The target was an ester cyclase from Pseudomonas.

Target sequence: MTDQHRTLIQEWADSWSTPSKQRFLEIFSSDCRYEDVAAGQLMRGKHELGDFFDLIREALPDFKVVSDLISLGEYGGTIQWHMTGTHRGELFGYPATAREIRVRGVCVIGIQGDEIVECTDYYDMKTFYCQLGFDSN

Starting nanobody, numbered sequentially along the chain: EVQLVESGGGLVQPGGSLRLSCAASGGTSDTNSFGWFRQAPGKEREFVAAIHLDLGLTAYADSVKGRFTISADNSKNTAYLQMNSLKPEDTAVYYCAKAHRSRFSDWGQGTLVTVSS

Computed backbone of the complex, before any changes:
């Protein structure tokens, strides 16, 4: 059970790191709740989550999420991660910048049975935008 | 729901200046960020400038860098776009947008800027 939870949490990072939407969605329950707090996006269910996956992969085709530390709890766990990618498509209304990102974050993951039912993703949006070329004016 | 009203558009000669305003009513305290976009006839809407007051950041499209300046007055919930050294290719409908959690989600109806001799 604890080993299964660690495997699911690691797969969250691994499946984000590939272009396979099917692989990514397969680890979630059909009524999952996924929140990207920094981007202000809340996805309910696999259809909305799949659209968000496509948005990110299209904007950053080389997107990777690297697991840095997994901490397990009774009903799931957390993952400290960092993400990398190159901004090659429209993202959040901004045209491609060709700039690279490397941003740390944490995701709080809730698990029921063998599926992720809840994900809440936190990261530093200021660092993200500065790496894309925003200036501190 | 945020409502945005742009003003300050008009006809101006090349090399001239205009100042656009965008007054916002309603909205959220999570972020206070504004963007300006424009759409020329027969073209796709394009990014012009953004200001993220909460993050202390600005960004500009390469085509307007050095000529346009975005600013905001939080006490009036208003953003501005100062447009200097205007060129005929700046002719477009200019749209204000307001961000919520770093995503532009609310849009105005636009104000027309025509740069012509």
């Amino acid at each position: 059970m604890t080993d299964q939870h660690r495997t699911l949490i690691q797969e969250w990072a691994d499946s984000w790191s590939t272009p396979s939407k099917q692989r990514f969605l397969e680890i979630f329950s059909s009524d999952c709740r996924y929140e990207d707090v920094a981007a202000g996006q809340l996805m309910r269910g696999k259809h909305e989550l799949g659209d968000f996956f496509d948005l990110i992969r299209e904007a950053l085709p080389d997107f990777k999420v690297v697991s840095d530390l997994i901490s397990l709890g009774e009903y799931g766990g957390t993952i400290q991660w960092h993400m990398t990618g190159t901004h090659r498509g429209e993202l959040f209304g901004y045209p491609a910048t060709a700039r690279e990102i490397r941003v740390r974050g944490v995701c709080v993951i809730g698990i029921q049975g063998d599926e992720i039912v809840e994900c809440t993703d936190y990261y530093d949006m200021k660092t993200f935008y500065c790496q894309l070329g925003f200036d501190s004016n | 729901e945020v409502q945005l009203v742009e003003s300050g558009g008009g006809l101006v000669q090349p090399g001239g200046s205009l100042r656009l305003s965008c007054a916002a009513s309603g909205g959220t305290s999570d972020t206070n960020s504004f963007g300006w976009f424009r759409q020329a006839p027969g073209k796709e809407r394009e990014f012009v400038a953004a200001i993220h007051l909460d993050l202390g950041l600005t960004a500009y499209a390469d085509s307007v860098k050095g000529r346009f300046t975005i600013s905001a007055d939080n006490s009036k919930n208003t953003a501005y776009l100062q447009m200097n050294s205007l060129k005929p290719e700046d002719t477009a409908v200019y749209y204000c947008a307001k961000a919520h959690r770093s995503r532009f989600s609310d849009w105005g109806q636009g104000t027309l800027v025509t740069v012509s001799s």

All structures and outcomes below are model predictions, and none has been checked by experiment.

The first variant put isoleucine in place of Leu57 in the binder's CDR2 and was less likely to bind, by the model. Leucine had rested against the target's Lys126, Cys130, Phe134, Asp135 and Ser136, whereas the variant could not be placed reliably. The two side chains are the same size, so branching nearer the backbone may have spoiled the fit.

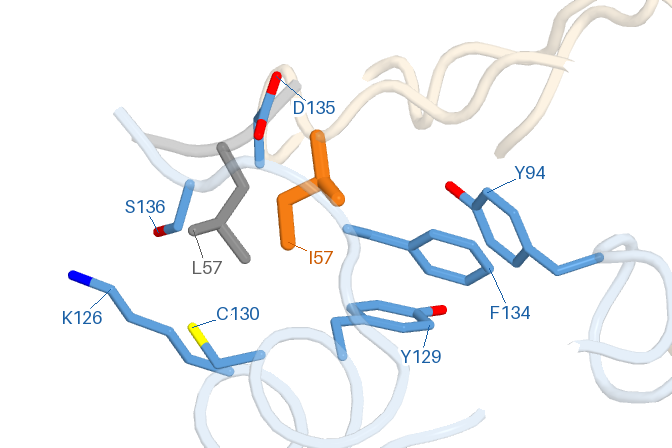
Isoleucine in place of Leu57 near Lys126, Cys130 and Phe134, with the old side chain gray, the new one orange and target residues blue. In every panel, a dashed line is a polar contact in that particular model; some don't hold up in repeat predictions, and the text doesn't count them.

Arginine in place of Phe104, in CDR3, lowered the predicted likelihood of binding. Phenylalanine had lain against the target's Tyr94, and with arginine the pose became uncertain. A flexible, charged chain was probably a poor substitute for a nonpolar ring.

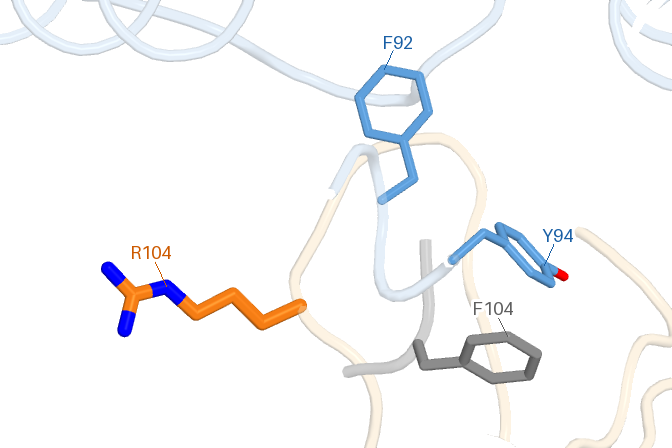
Arginine in place of Phe104, overlaid on the earlier pose near the target's Phe92 and Tyr94.

With glutamine in place of Ser102, also in CDR3, the model judged binding more likely. Serine had only grazed the target's Ala38, Phe92, Met125 and Tyr129. Glutamine settled against Ala39 and Met125 and hydrogen-bonded to Tyr129, suggesting that its length brought a polar group within reach. This variant became the running best.

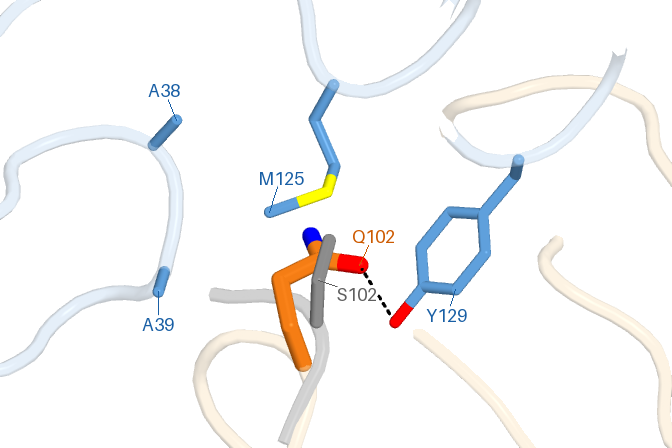
Glutamine in place of Ser102, with the target's Ala38, Ala39, Met125 and Tyr129.

Arginine in place of Asp30, in CDR1, made binding far less likely, by the model. Aspartate had made no stable contact with the target, yet the charge reversal left no dependable pose. The contacts did not explain this.

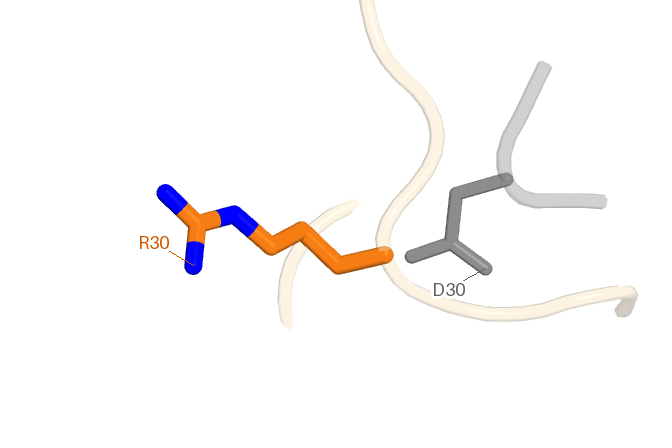
Arginine in place of Asp30, overlaid on the earlier pose, with no target residue close enough to draw.

Alanine in place of Leu57 was predicted to be far less likely to bind. Leucine had touched the target's Lys126, Tyr129, Cys130, Phe134 and Ser136, and the model found no convincing arrangement without it. A methyl group was presumably too small to cover this largely nonpolar patch.

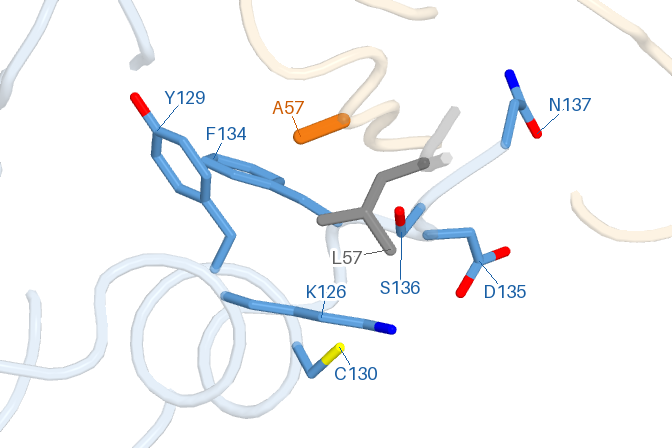
Alanine in place of Leu57, near the target's Lys126, Tyr129, Cys130 and Phe134.

Valine in place of Ser33, in CDR1, made the binder far more likely to bind, by the model. Serine had no persistent target contact, and valine only brushed the target's Tyr94. So light a touch hardly accounted for the gain, although a nonpolar side chain may have suited the nearby ring or steadied the binder's loops. The replacement joined Gln102 in the running best.

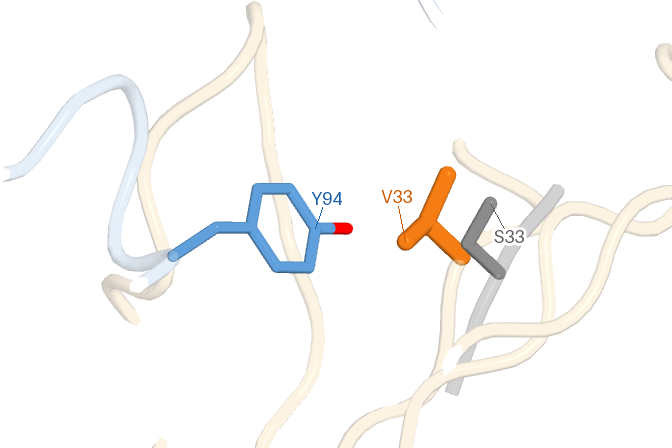
Valine in place of Ser33, beside the target's Tyr94.

When valine stood in place of Leu57, the modelled likelihood of binding fell steeply. Leucine's contacts with the target's Lys126, Tyr129, Cys130 and Phe134 gave way to an unresolved pose. Valine is shorter and, like isoleucine, branches near the backbone, so hydrophobicity alone appeared insufficient.

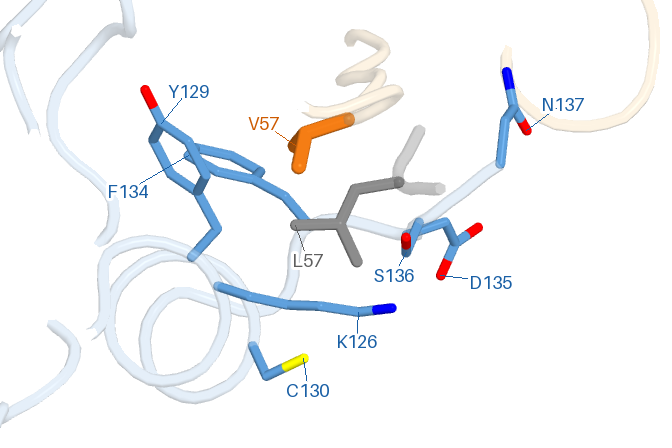
Valine in place of Leu57, near the target's Lys126, Tyr129, Cys130 and Phe134.

Tyrosine in place of Phe104 left the binder far less likely to bind, by the model. Phenylalanine had leaned on the target's Tyr94, but adding just a hydroxyl made the placement unreliable. Together with the arginine result, this suggested a site intolerant of extra length or polarity.

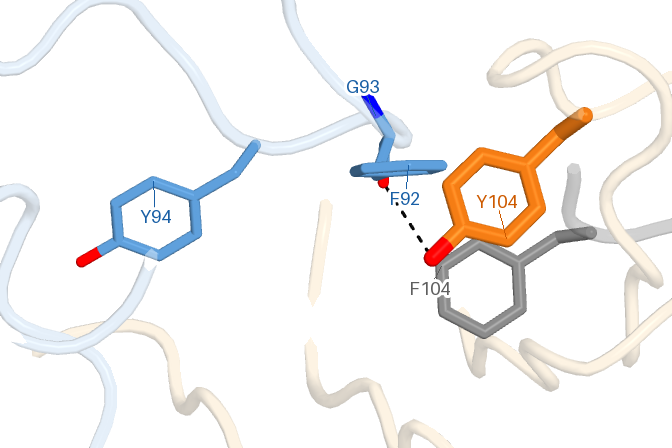
Tyrosine in place of Phe104, with the target's Phe92, Gly93 and Tyr94.

The model rated arginine in place of His52, in CDR2, as far less likely to bind. Histidine had hydrogen-bonded to the target's Tyr94 while lying against Tyr129 and Phe134, and the variant had no well-defined pose. A compact polar ring plausibly fitted among these aromatics better than a long cation.

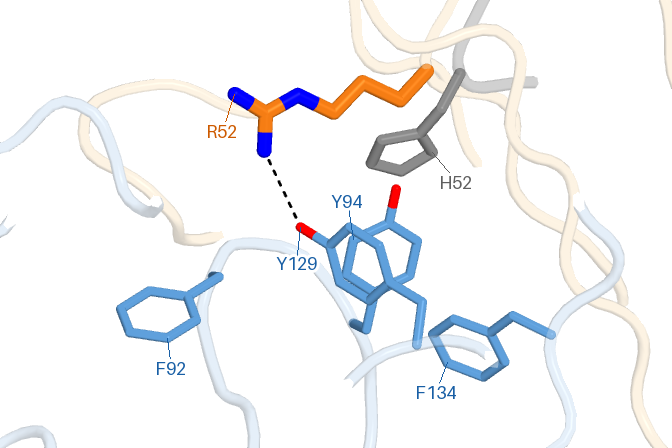
Arginine in place of His52, among the target's Phe92, Tyr94, Tyr129 and Phe134.

Valine in place of Ala99, in CDR3, sharply reduced the predicted chance of binding. Neither residue held a lasting target contact. Elsewhere, the binder's Leu57 gained contact with the target's Ser136, and its Phe104 with Gly93, but Arg101 lost a backbone hydrogen bond to the target's Gln41 and Gln102 lost its bond to Tyr129. The added bulk may have shifted CDR3.

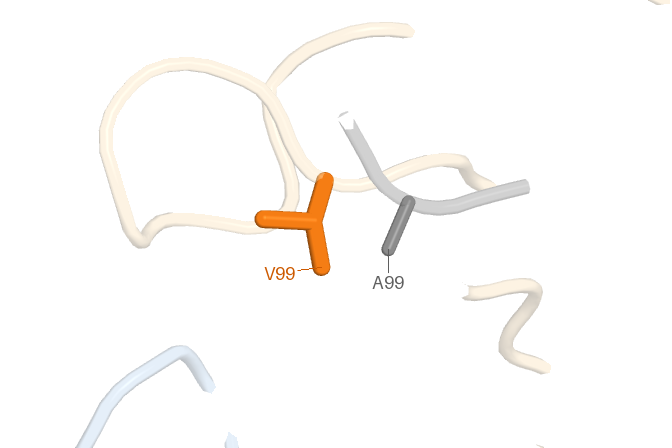
Valine in place of Ala99, with no target residue close enough to draw.

Arginine in place of Asp30, now in a binder carrying Val33, was about as likely to bind as the running best, by the model, and was not kept. Neither side chain engaged the target steadily, although the binder's His52 gained contact with the target's Tyr94. The contrast with the earlier result suggested that this replacement's effect depended on the surrounding sequence.

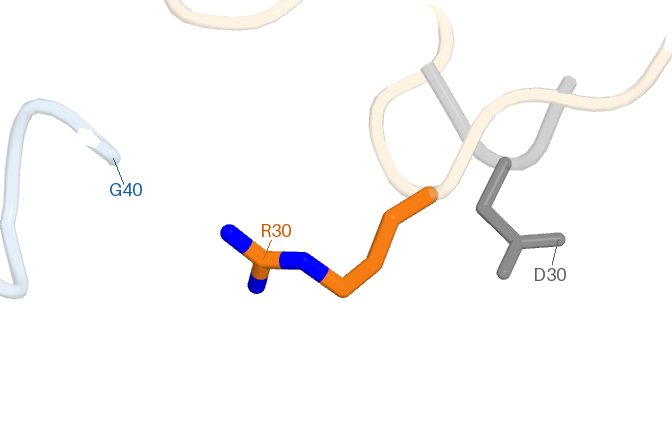
Arginine in place of Asp30, with the target's Gly40.

Phenylalanine in place of Gln102 was far less likely to bind, according to the model. Glutamine had contacted the target's Ala39, Phe92, Met125 and Tyr129, hydrogen-bonding to the last. Phenylalanine instead met the target's Asp36, Ala39, Gln41, Phe52, Leu55 and Phe92, with a backbone hydrogen bond to Phe92. The binder's Arg101 gained a hydrogen bond to the target's Leu42 backbone and a salt bridge with Glu48, and its Arg103 reached the target's Leu55.

In CDR2, however, the binder's His52 lost its bond to Tyr94 and its contact with Phe134, and the binder's Leu55 lost its backbone bond to Lys126. The ring seemed to draw the binder into a different pose whose new contacts did not repay these losses.

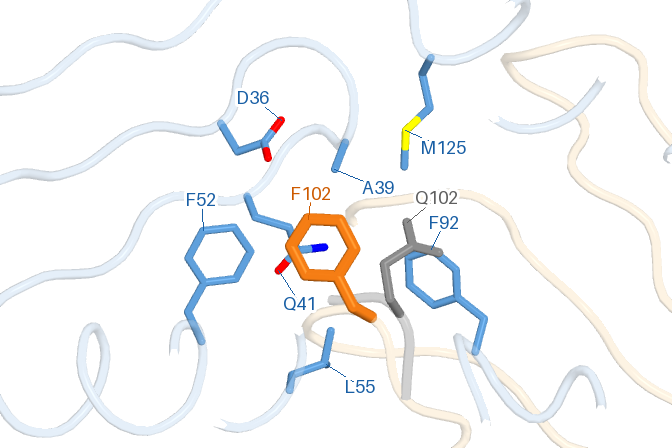
Phenylalanine in place of Gln102, with the old binder overlaid on the new pose near the target's Asp36, Ala39, Gln41, Phe52, Leu55 and Phe92.

Binding was predicted to be less likely with tyrosine in place of Arg101, in CDR3. Both residues lay against the target's Gly40, but only arginine made the backbone hydrogen bond to Gln41. The rigid ring may have moved the loop out of bonding position.

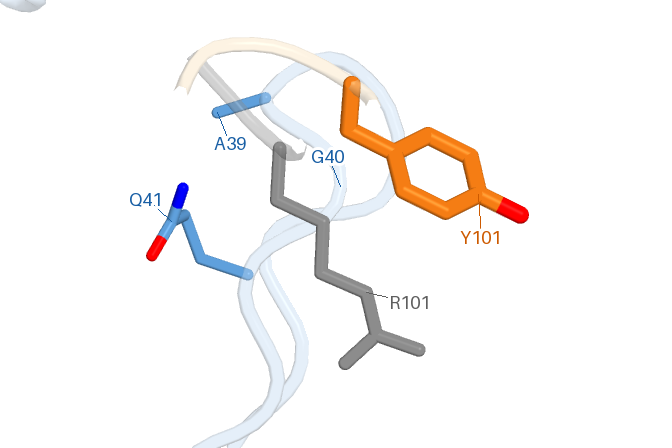
Tyrosine in place of Arg101, with the target's Ala39, Gly40 and Gln41.

Serine in place of Gly56, in CDR2, left the modelled likelihood of binding essentially unchanged, and glycine was retained. The backbone hydrogen bond with the target's Asn137 survived, and serine added contact with that residue. There appeared to be room for a small side chain but little benefit from it.

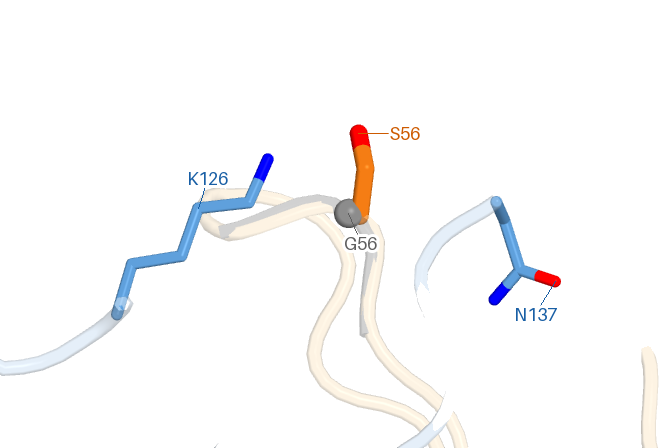
Serine in place of Gly56, with the target's Lys126 and Asn137.

Tyrosine in place of the binder's Leu55, in CDR2, made binding far less likely, by the model. Leucine had nestled against the target's Lys126 and Tyr129 and made a backbone hydrogen bond to Lys126. Tyrosine still touched both and reached Met125, but the bond disappeared, perhaps because the larger ring displaced the backbone.

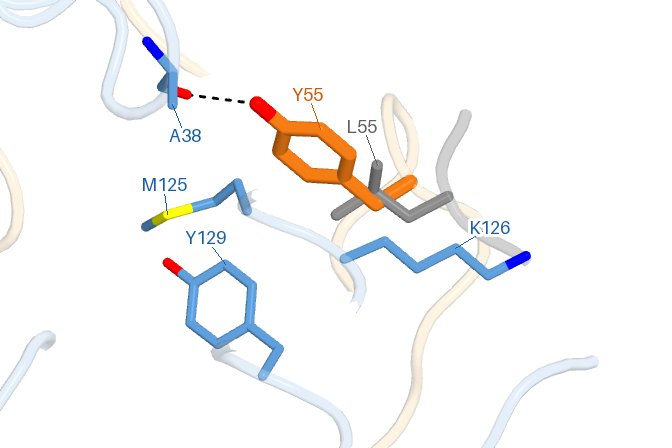
Tyrosine in place of the binder's Leu55, with the target's Ala38, Met125, Lys126 and Tyr129.

For glycine in place of Leu57, the predicted likelihood of binding dropped heavily. No trustworthy pose remained once the side chain covering the target's Lys126, Tyr129, Cys130 and Phe134 was gone. Glycine may also have loosened the loop, though every replacement here pointed to a need for leucine's shape.

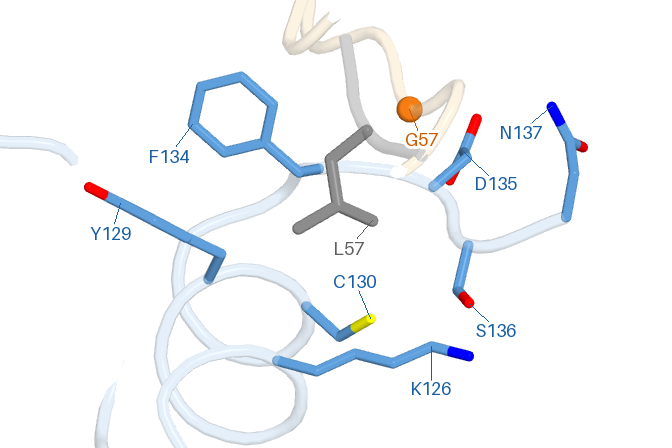
Glycine in place of Leu57, near the target's Lys126, Tyr129, Cys130 and Phe134.

Glutamine in place of the binder's Leu55 was much less likely to bind in the model. Leucine had engaged the target's Lys126 and Tyr129, whereas this variant's position was indeterminate. An amide probably matched the lysine's hydrocarbon stem and the tyrosine ring poorly. Taken with the tyrosine variant, this implied a preference for a nonpolar side chain of moderate size.

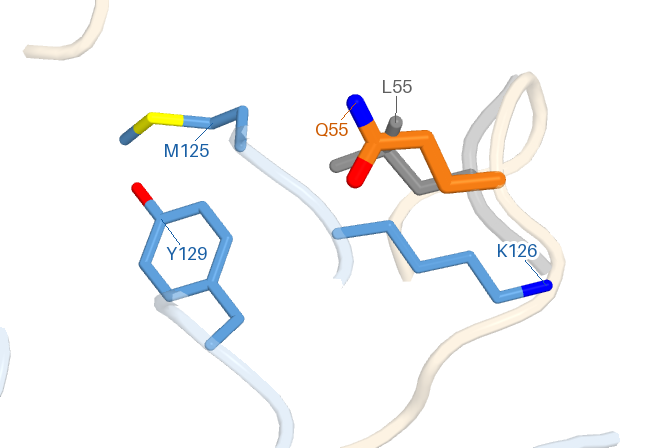
Glutamine in place of the binder's Leu55, overlaid on the earlier pose near the target's Met125, Lys126 and Tyr129.

The best design overall carried valine in place of Ser33 and glutamine in place of Ser102. By the model it was far more likely to bind than the starting nanobody, although its interface was predicted with only moderate confidence.

Final sequence: EVQLVESGGGLVQPGGSLRLSCAASGGTSDTNVFGWFRQAPGKEREFVAAIHLDLGLTAYADSVKGRFTISADNSKNTAYLQMNSLKPEDTAVYYCAKAHRQRFSDWGQGTLVTVSS

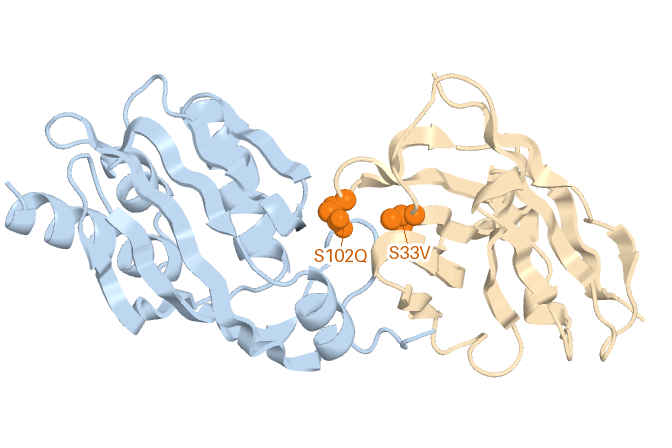
The final complex, with the target pale blue, the binder pale orange and the side chains that differ from the start as orange spheres.

The predictions favored a binder that covered the target's Lys126, Tyr129, Cys130 and Phe134 with CDR2, using leucines at 55 and 57 and a compact histidine at 52 that bonded to Tyr94. The backbone of binder residues 55, 56 and 58 bonded to the target's Lys126, Asn137 and Asp135, respectively. The target's Tyr94 was best met by nonpolar side chains, namely Phe104 and, lightly, Val33. The binder's Phe47 and Ala50 also touched Tyr94, and its Ala59 touched Phe134, though these three were never varied. In CDR3, the model preferred glutamine at 102 reaching the target's Tyr129, arginine at 101 with its backbone bonded to Gln41, and a small alanine at 99.

The predictions argued against shortening or reshaping Leu57, putting a polar or bulky residue at 55, extending positions 52 or 104 with polar or charged groups, and adding bulk at 99 or aromatic rings at 101 or 102. New contacts were not favored when they came at the cost of the existing hydrogen bonds.